# Antibody interactions with an actinomycete heavy metal transporter

The target was a heavy metal transporter from Actinomycetes, possibly a single domain of it: MSTQTFHATGLTCGHCASAVQEELTALDGVEGAEVTVVKDGASTIVVTTVRDLGQDEVSAALDEAGGYELVTPLGA

The starting antibody Fv, numbered sequentially along each chain, was: VH: QVQLQQSAAELARPGASVKMSCKASGYTSTDFGFHWVKQRPGQGLEWIGYIIPSYGAAEYNQNFKDKTTLTADKSSSTAYMQLNSLTSEDSAVYYCARRDELGREYYWGQGTLVTVSA VL: DIVLTQSPASLAVSLGQRATISCRASESVSYDGENDLNWFQQTPGQPPKLLIYGASNLASGVPARFSGSGSGTDFSLNIHPMEEDDTAMYFCQQDFTKPWTFGGGTKLEIK

Predicted starting complex, target first:
């Protein structure tokens, strides 16, 4: 069991957070997801998993949840 | 305290582009968005979008997605907005704004007037 | 887009009296007890200023004579007692769903 941290833009409320949690926990090997919403910034998503998630599958889950965009800090 | 200084007024012809700036000074994070808001005389306020300097990531109101390009320079705490293919409908005051981390205060620039005339 | 309808469009109030401005959203801007409805004041020639966030919370430095209430789709801004400096335009704004939108504004002036 390990954790991965992702950042996303586009989330505005608790409903957005719940939708993201739903899509991420539906991925194989994901035990949970905690979302901290920042309306005018990058929201933080911490997933608890038994495997490493790829950026493409996380991006697809975010898009399915509500068209949210996976982002990384500049210079990463 | 925190100040947002916007660039000078622009006079432009239809079809041109203009690029304006919004520089933050004082203690400010680069992890929160610089919002841009349009105000036409008698038209109220329209949210254009925001840019997060530390991510280079922007969120747009779809009505402005083809009209505007938002960029930022993290090192200088400056956000930019370019308006493309100007028409008379783009004549307005454009404000930049940022909220504090707790959302209890907004800091606003003084506005940049854009006048589009033939 | 969530449309915010303010009423009245214009309001004149005597000094010391109560001013009430309404904002109605075309869809709920509330979730799990949180109301994503803000109020801004704008005096001529100035940028907007945040008065109320989350429907009912006073922004930094805003006097207690301003208050907000409401939930779901129906919200109000109250000013009591009305003071001369309160002559301005007032806008509600939702940050619940993008695009974030503003009400059409209410002009408030001294009767």
């Amino acid at each position: 069991m390990s954790t991965q941290t992702f950042h996303a833009t586009g989330l505005t409320c608790g409903h957005c957070a719940s939708a993201v949690q739903e899509e991420l926990t539906a991925l194989d090997g994901v035990e949970g997801a905690e979302v901290t919403v920042v309306k005018d910034g990058a929201s933080t998503i911490v997933v608890t998993t038994v495997r490493d998630l790829g950026q493409d599958e996380v991006s697809a889950a975010l898009d399915e949840a509500g068209g949210y965009e996976l982002v990384t800090p500049l210079g990463a | 305290q925190v100040q947002l200084q916007q660039s000078a007024a622009e006079l432009a012809r239809p079809g041109a582009s203009v690029k304006m700036s919004c520089k933050a000074s004082g203690y400010t994070s680069t992890d929160f968005g610089f919002h841009w808001v349009k105000q036409r005389p008698g038209q109220g306020l329209e949210w254009i979008g925001y840019i997060i300097p530390s991510y280079g990531a922007a969120e747009y109101n779809q009505n402005f997605k083809d009209k505007t390009t938002l960029t930022a320079d993290k090192s200088s705490s400056t956000a930019y907005m370019q308006l493309n293919s100007l028409t008379s409908e783009d004549s307005a005051v454009y404000y930049c704004a940022r909220r504090d981390e707790l959302g209890r205060e907004y800091y606003w620039g003084q506005g940049t007037l854009v006048t589009v005339s033939a | 887009d969530i449309v915010l309808t303010q009423s009245p469009a214009s309001l004149a109030v005597s000094l010391g009296q109560r001013a009430t401005i309404s904002c109605r959203a075309s869809e709920s801007v509330s979730y799990d007890g949180e109301n994503d409805l803000n109020w801004f004041q704008q005096t001529p020639g100035q940028p907007p200023k945040l008065l109320i966030y989350g429907a009912s919370n006073l922004a930094s430095g805003v006097p207690a004579r301003f208050s907000g209430s409401g939930s779901g789709t129906d919200f109000s801004l109250n000013i009591h007692p009305m003071e001369e400096d309160d002559t301005a335009m007032y806008f509600c704004q939702q940050d619940f769903t993008k695009p974030w939108t503003f009400g059409g504004g209410t002009k408030l002036e001294i009767k």

Nothing was measured: all structures were predicted, and every binding outcome was inferred from them.

## CDR-H1, CDR-H2 and neighbouring loops

The first trial combined VH p.Tyr50Gln, VH p.Tyr55Asn and VL p.Lys98Gln, and the design was predicted to bind worse than the start. VH Gln50 lost the tyrosine's hydrogen bond to the target Lys39 backbone. VH Tyr55 had covered target His7, Ala42, Val71, Thr72 and Pro73, whereas asparagine rested only against Leu74. VL residue 98 remained peripheral.

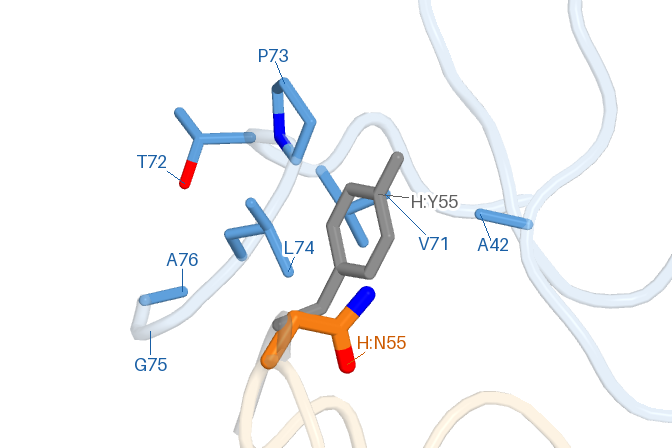
VH p.Tyr55Asn near target Ala42 and Val71 to Ala76, with the old side chain gray, the new one orange and target residues blue. In every panel, a dashed line is a polar contact in that particular model; the discussion ignores those that don't recur across predictions.

With VH p.Gly33Leu and p.Ser54Arg, the modelled interaction became weaker. VH Leu33 lay against target Asp40 but lost glycine's backbone hydrogen bond to it, and VH Tyr50 disengaged from target Lys39 and Asp40. VH Arg54 preserved the backbone bond to target Leu74, so crowding at position 33 was the likelier cause.

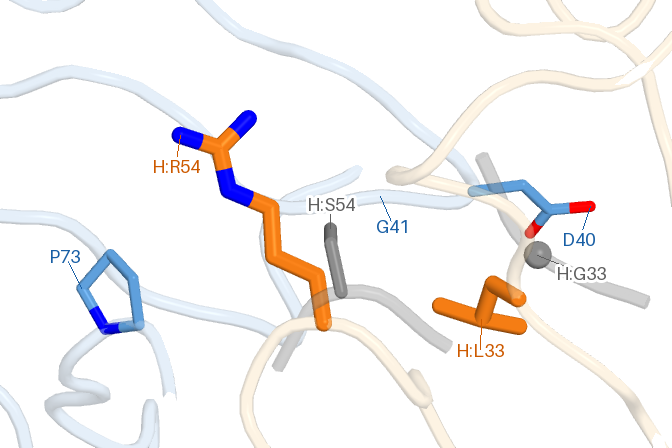
VH p.Ser54Arg and p.Gly33Leu with target Asp40, Gly41 and Pro73.

VH p.Gly33Arg alone made a far poorer predicted binder. The complex could not be modelled reliably, but a long, charged side chain probably did not fit where glycine had approached target Asp40.

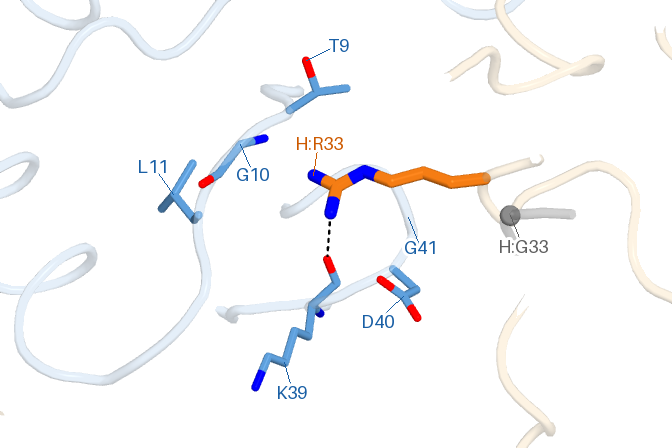
VH p.Gly33Arg with target Thr9 to Leu11 and Lys39 to Gly41.

After VH p.Gly33Tyr, the modelled interface deteriorated. The tyrosine kept the backbone bond to target Asp40, touched Thr9 and hydrogen-bonded to the Gly10 and Gly41 backbones. However, VH Tyr50 again disengaged, and VH Glu59 lost its bond to target Thr9. Bulk here apparently gained contacts at its neighbours' expense.

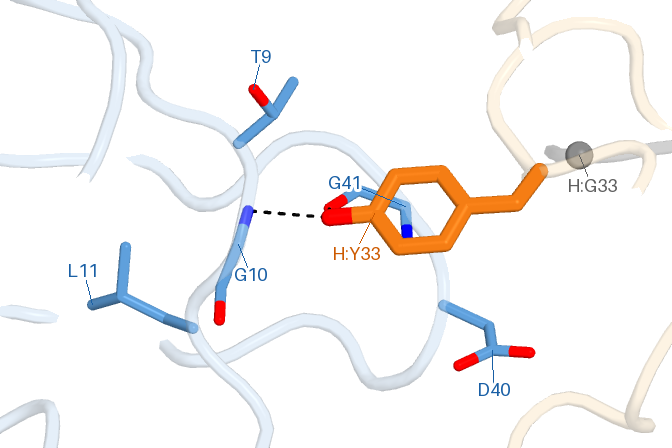
VH p.Gly33Tyr with target Thr9 to Leu11, Asp40 and Gly41.

VL p.Phe96Tyr, in CDR-L3, left predicted binding essentially unchanged and was not kept. Both aromatic residues lay against target Cys13 and bonded to Thr12 through their backbone; the added hydroxyl found no partner.

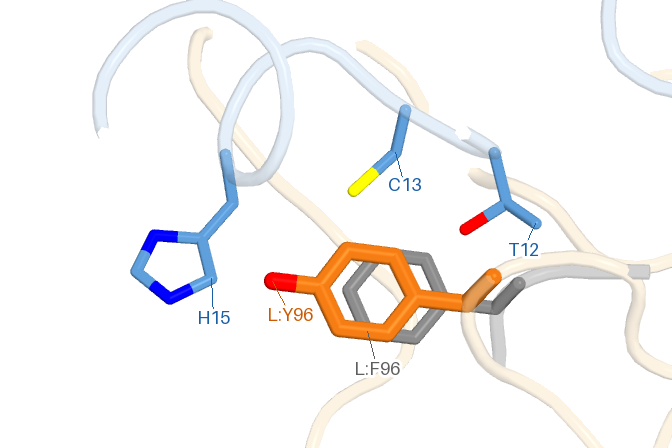
VL p.Phe96Tyr with target Thr12, Cys13 and His15.

The pair VH p.Tyr55Asn and p.Arg99Val was predicted to bind much more weakly. No dependable complex emerged. The mutations removed both the ring spanning the target patch around Val71 and the CDR-H3 charge that had paired with target Asp40.

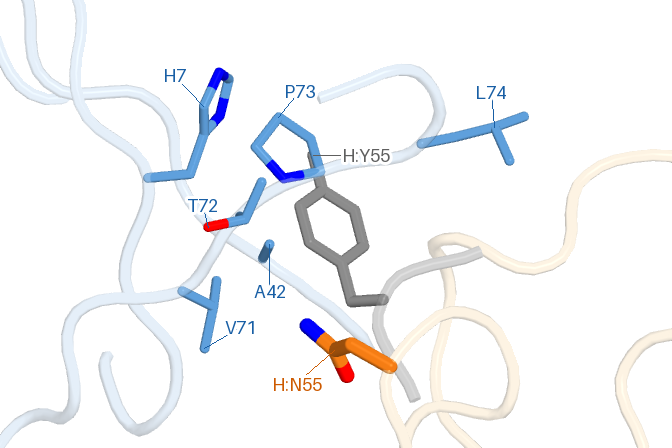
VH p.Tyr55Asn with target His7, Ala42 and Val71 to Leu74.

Together, VH p.Ile52Glu, p.Ser54Asp and p.Gly56Ser greatly weakened the modelled interaction. Again the binding arrangement was uncertain. VH Ile52 had rested on target Gly41, so the new acidic groups may have been poorly tolerated near target Asp40.

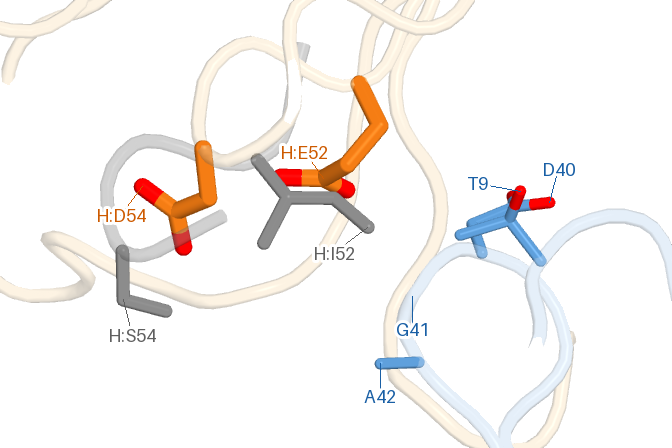
VH p.Ile52Glu and p.Ser54Asp with target Thr9, Asp40, Gly41 and Ala42.

On its own, VH p.Tyr55Asn was predicted to bind far worse. Asparagine only grazed target Thr9 and Val71, and the bonds from VH Ser54 to target Leu74 and VH Glu59 to target Thr9 disappeared. The broad ring therefore seemed to anchor CDR-H2. The contacts did not explain why the first trial, which included this mutation, suffered less.

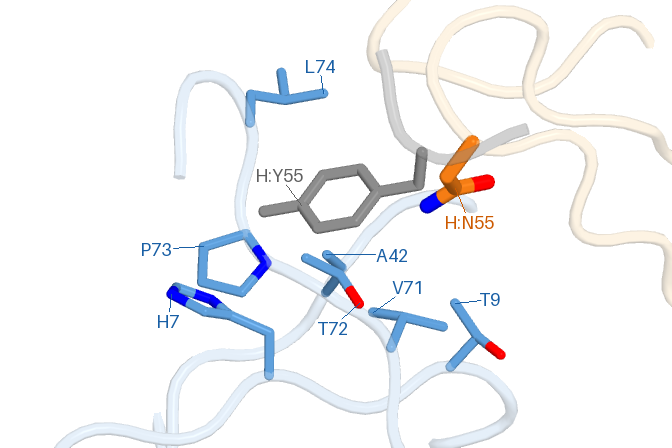
VH p.Tyr55Asn with target His7, Thr9, Ala42 and Val71 to Leu74.

## CDR-L3 and its surroundings

With VL p.Trp100Tyr, the modelled interface improved, and this became the best design so far. Tryptophan had lain against target Lys39 and Asp40; tyrosine instead touched Thr12 and hydrogen-bonded to Asp40. A hydroxyl suited to that carboxylate plausibly outweighed the loss of the bond between VH Tyr50 and target Lys39.

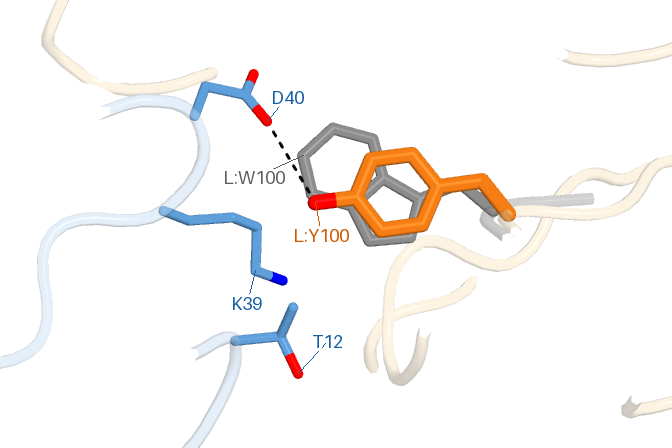
VL p.Trp100Tyr with target Thr12, Lys39 and Asp40.

Adding VL p.Tyr31Phe, p.Asp95Arg and p.Lys98Arg gave a poorer predicted binder than the best design so far. VL Phe31 stayed against target Gly14 and His15, and VL Arg98 gained bonds to the target Gly10 and Gly66 backbones. VL Arg95 paired with target Asp40 but gave up the salt bridge and backbone bond to Lys39, a likely source of the loss.

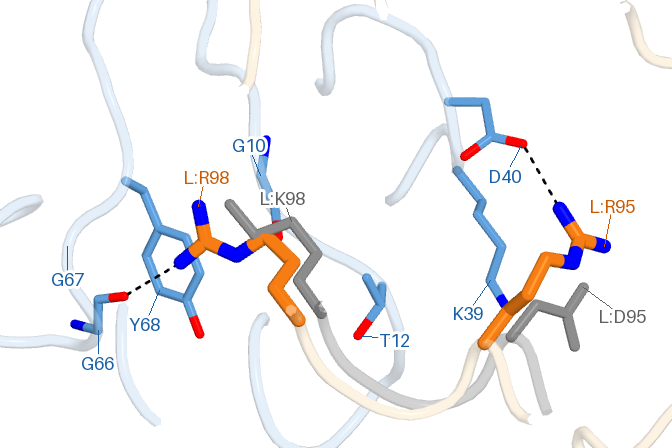
VL p.Lys98Arg and p.Asp95Arg with target Gly10, Thr12, Lys39, Asp40 and Gly66 to Tyr68.

VH p.Asp31Glu with VL p.Thr97Gly was predicted to bind about as well, and neither mutation was retained. Before and after, VH residue 31 merely brushed the target near Asp40, as did VL residue 97 at target Thr12.

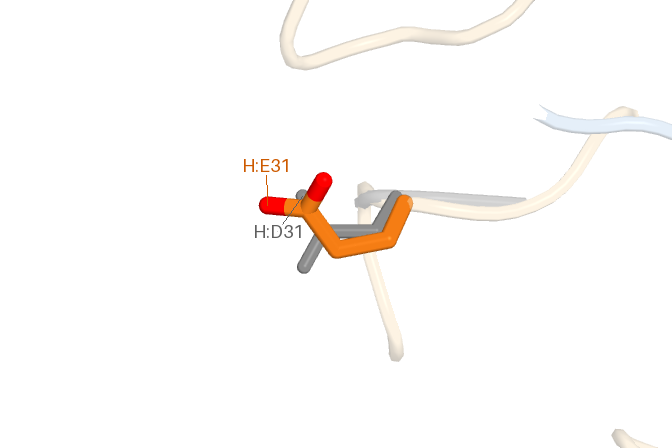
VH p.Asp31Glu, with no target residue close enough to be drawn.

The combination of VH p.Phe32Met, VL p.Val29Leu and VL p.Lys98His was predicted to bind more tightly, and all three were carried forward. VL His98 extended its position's contact from target Gly10 to Thr12. Yet VH Met32 touched target Val38 more lightly than phenylalanine had, and VL residue 29 still made no lasting contact. VH Glu59 also lost its proximity to the like-charged target Glu69, but no single change could be credited.

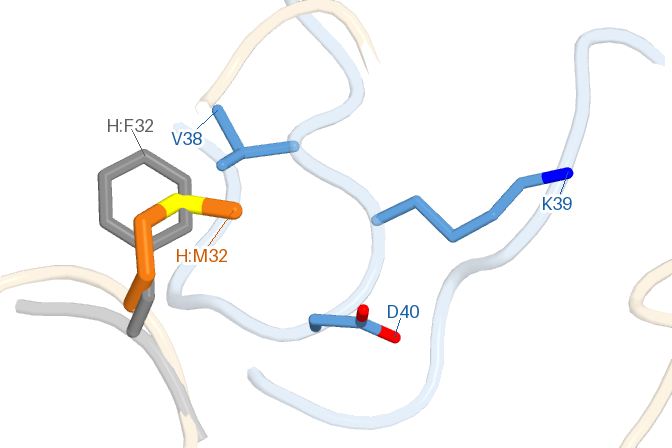
VH p.Phe32Met with target Val38, Lys39 and Asp40.

## The loops around target Lys39 and Asp40

When VH p.Tyr55Trp, VL p.Asp95Arg and VL p.Tyr100Phe were introduced, the modelled interface deteriorated sharply. VH Trp55 covered the same patch as tyrosine. VL Arg95, however, lost the salt bridge to target Lys39, and VL Phe100 had no hydroxyl for target Asp40. These polar losses offered the most plausible explanation.

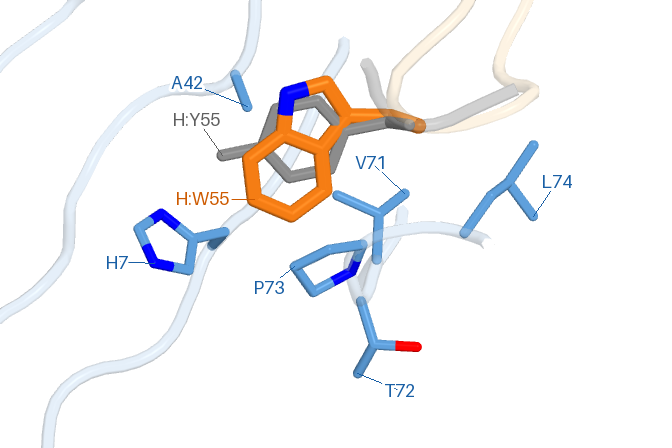
VH p.Tyr55Trp with target His7, Ala42 and Val71 to Leu74.

VH p.Ser54Ala made no appreciable difference to predicted binding and was set aside. The bond to target Leu74 ran between backbones and survived without the serine hydroxyl.

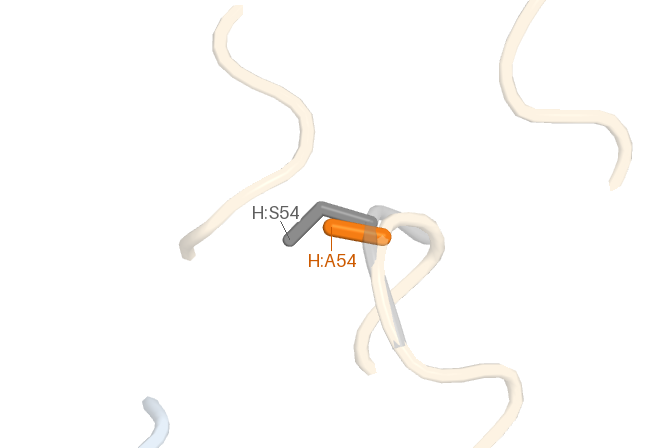
VH p.Ser54Ala, with no target residue near enough to be shown.

For VH p.Glu59Tyr with p.Arg99Asp, the modelled interaction was much weaker. VH Tyr59 lay against target Thr9 and Gly10 but lost the hydrogen bond to the Gly10 backbone. VH Asp99 replaced a salt bridge to target Asp40 with neighbouring negative charges, which probably repelled each other.

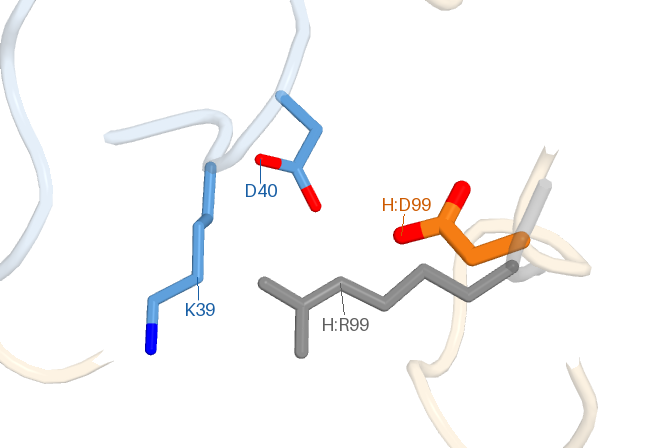
VH p.Arg99Asp with target Lys39 and Asp40.

VL p.Phe96Tyr with p.Pro99Gln yielded a better predicted binder, which became the best design so far. VL Tyr96 kept its predecessor's contacts with target Thr12 and Cys13, and VL Gln99 had no persistent partner. Nearby, VL His98 gained a bond to the target Gly66 backbone while releasing Thr12. Since the tyrosine had been neutral in an earlier background, removing proline may have let the loop adjust, although this was not tested separately.

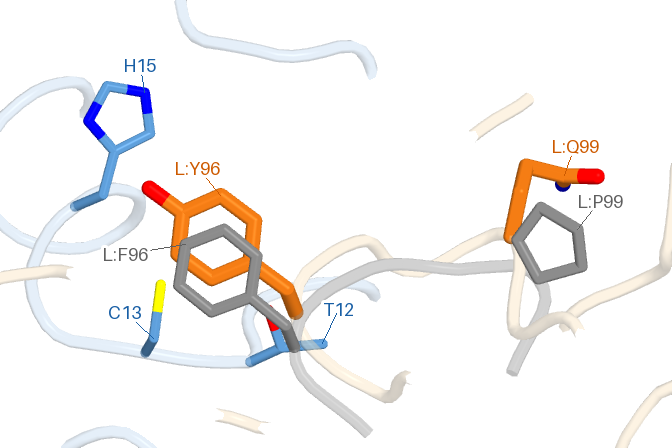
VL p.Phe96Tyr and p.Pro99Gln with target Thr12, Cys13 and His15.

A design bearing VH p.Ser54Trp, VH p.Glu59Asp and VL p.Tyr100Phe was predicted to bind far more weakly and was discarded. VH Trp54 added contact with target Pro73, but the shorter VH Asp59 no longer reached target Thr9 or Gly10. VL Phe100 touched target Asp40 without hydrogen-bonding to it. The extra nonpolar surface apparently could not replace these bonds.

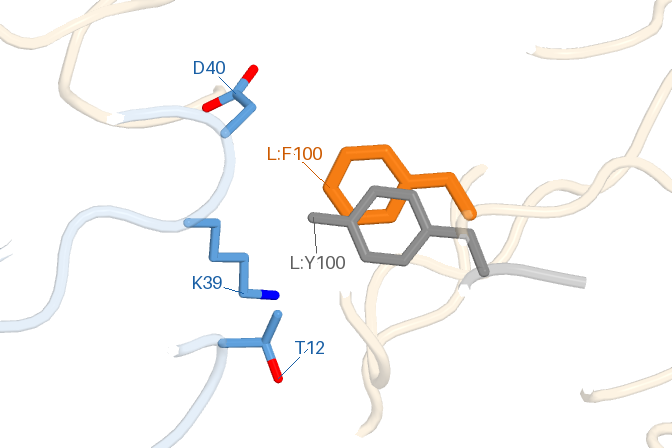
VL p.Tyr100Phe with target Thr12, Lys39 and Asp40.

## The interface as a whole

The best design overall carried VH p.Phe32Met and VL p.Val29Leu, p.Phe96Tyr, p.Lys98His, p.Pro99Gln and p.Trp100Tyr. It was predicted to bind far better than the start, with a confidently modelled interface.

Its sequence was: VH: QVQLQQSAAELARPGASVKMSCKASGYTSTDMGFHWVKQRPGQGLEWIGYIIPSYGAAEYNQNFKDKTTLTADKSSSTAYMQLNSLTSEDSAVYYCARRDELGREYYWGQGTLVTVSA VL: DIVLTQSPASLAVSLGQRATISCRASESLSYDGENDLNWFQQTPGQPPKLLIYGASNLASGVPARFSGSGSGTDFSLNIHPMEEDDTAMYFCQQDYTHQYTFGGGTKLEIK

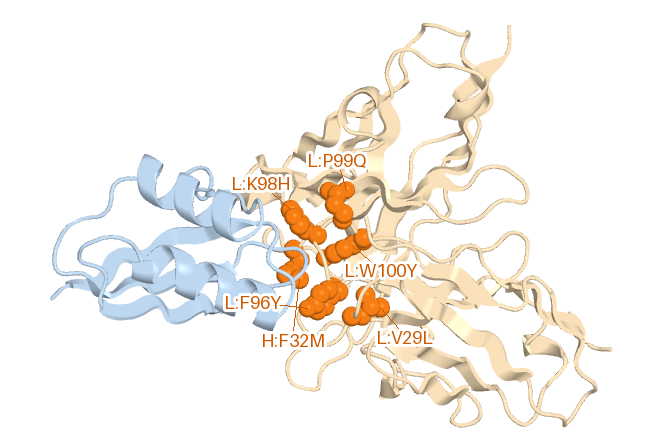
The final complex, with the target pale blue, the binder pale orange and side chains that differ from the start as orange spheres.

The predictions favored a binder that surrounded the target's Lys39–Asp40 loop with complementary groups. Target Asp40 took a positive charge from VH Arg99, hydrogen bonds from VH His35 and VL Tyr100, and a backbone bond from VH Gly33. Target Lys39 paired with the acidic VL Asp36 and Asp95.

Beside this polar centre, the models favored a broad aromatic side chain at VH 55 over target His7, Ala42 and Val71 to Pro73, and the reach of VH Glu59 towards target Thr9 and Gly10. Rings at VL 31 and 96 covered target Cys13 to His15, while VL His98 met target Gly10 and Gly66. VH 54 accepted serine or alanine, consistent with its backbone role.

The clearest changes to avoid were bulk at VH 33 and asparagine in place of the ring at VH 55. Reversing the charge at VH 99 or VL 95, removing the VL Tyr100 hydroxyl, shortening VH Glu59 and adding acids at VH 52 and 54 also accompanied weaker predicted binding, although each was tested only alongside other mutations.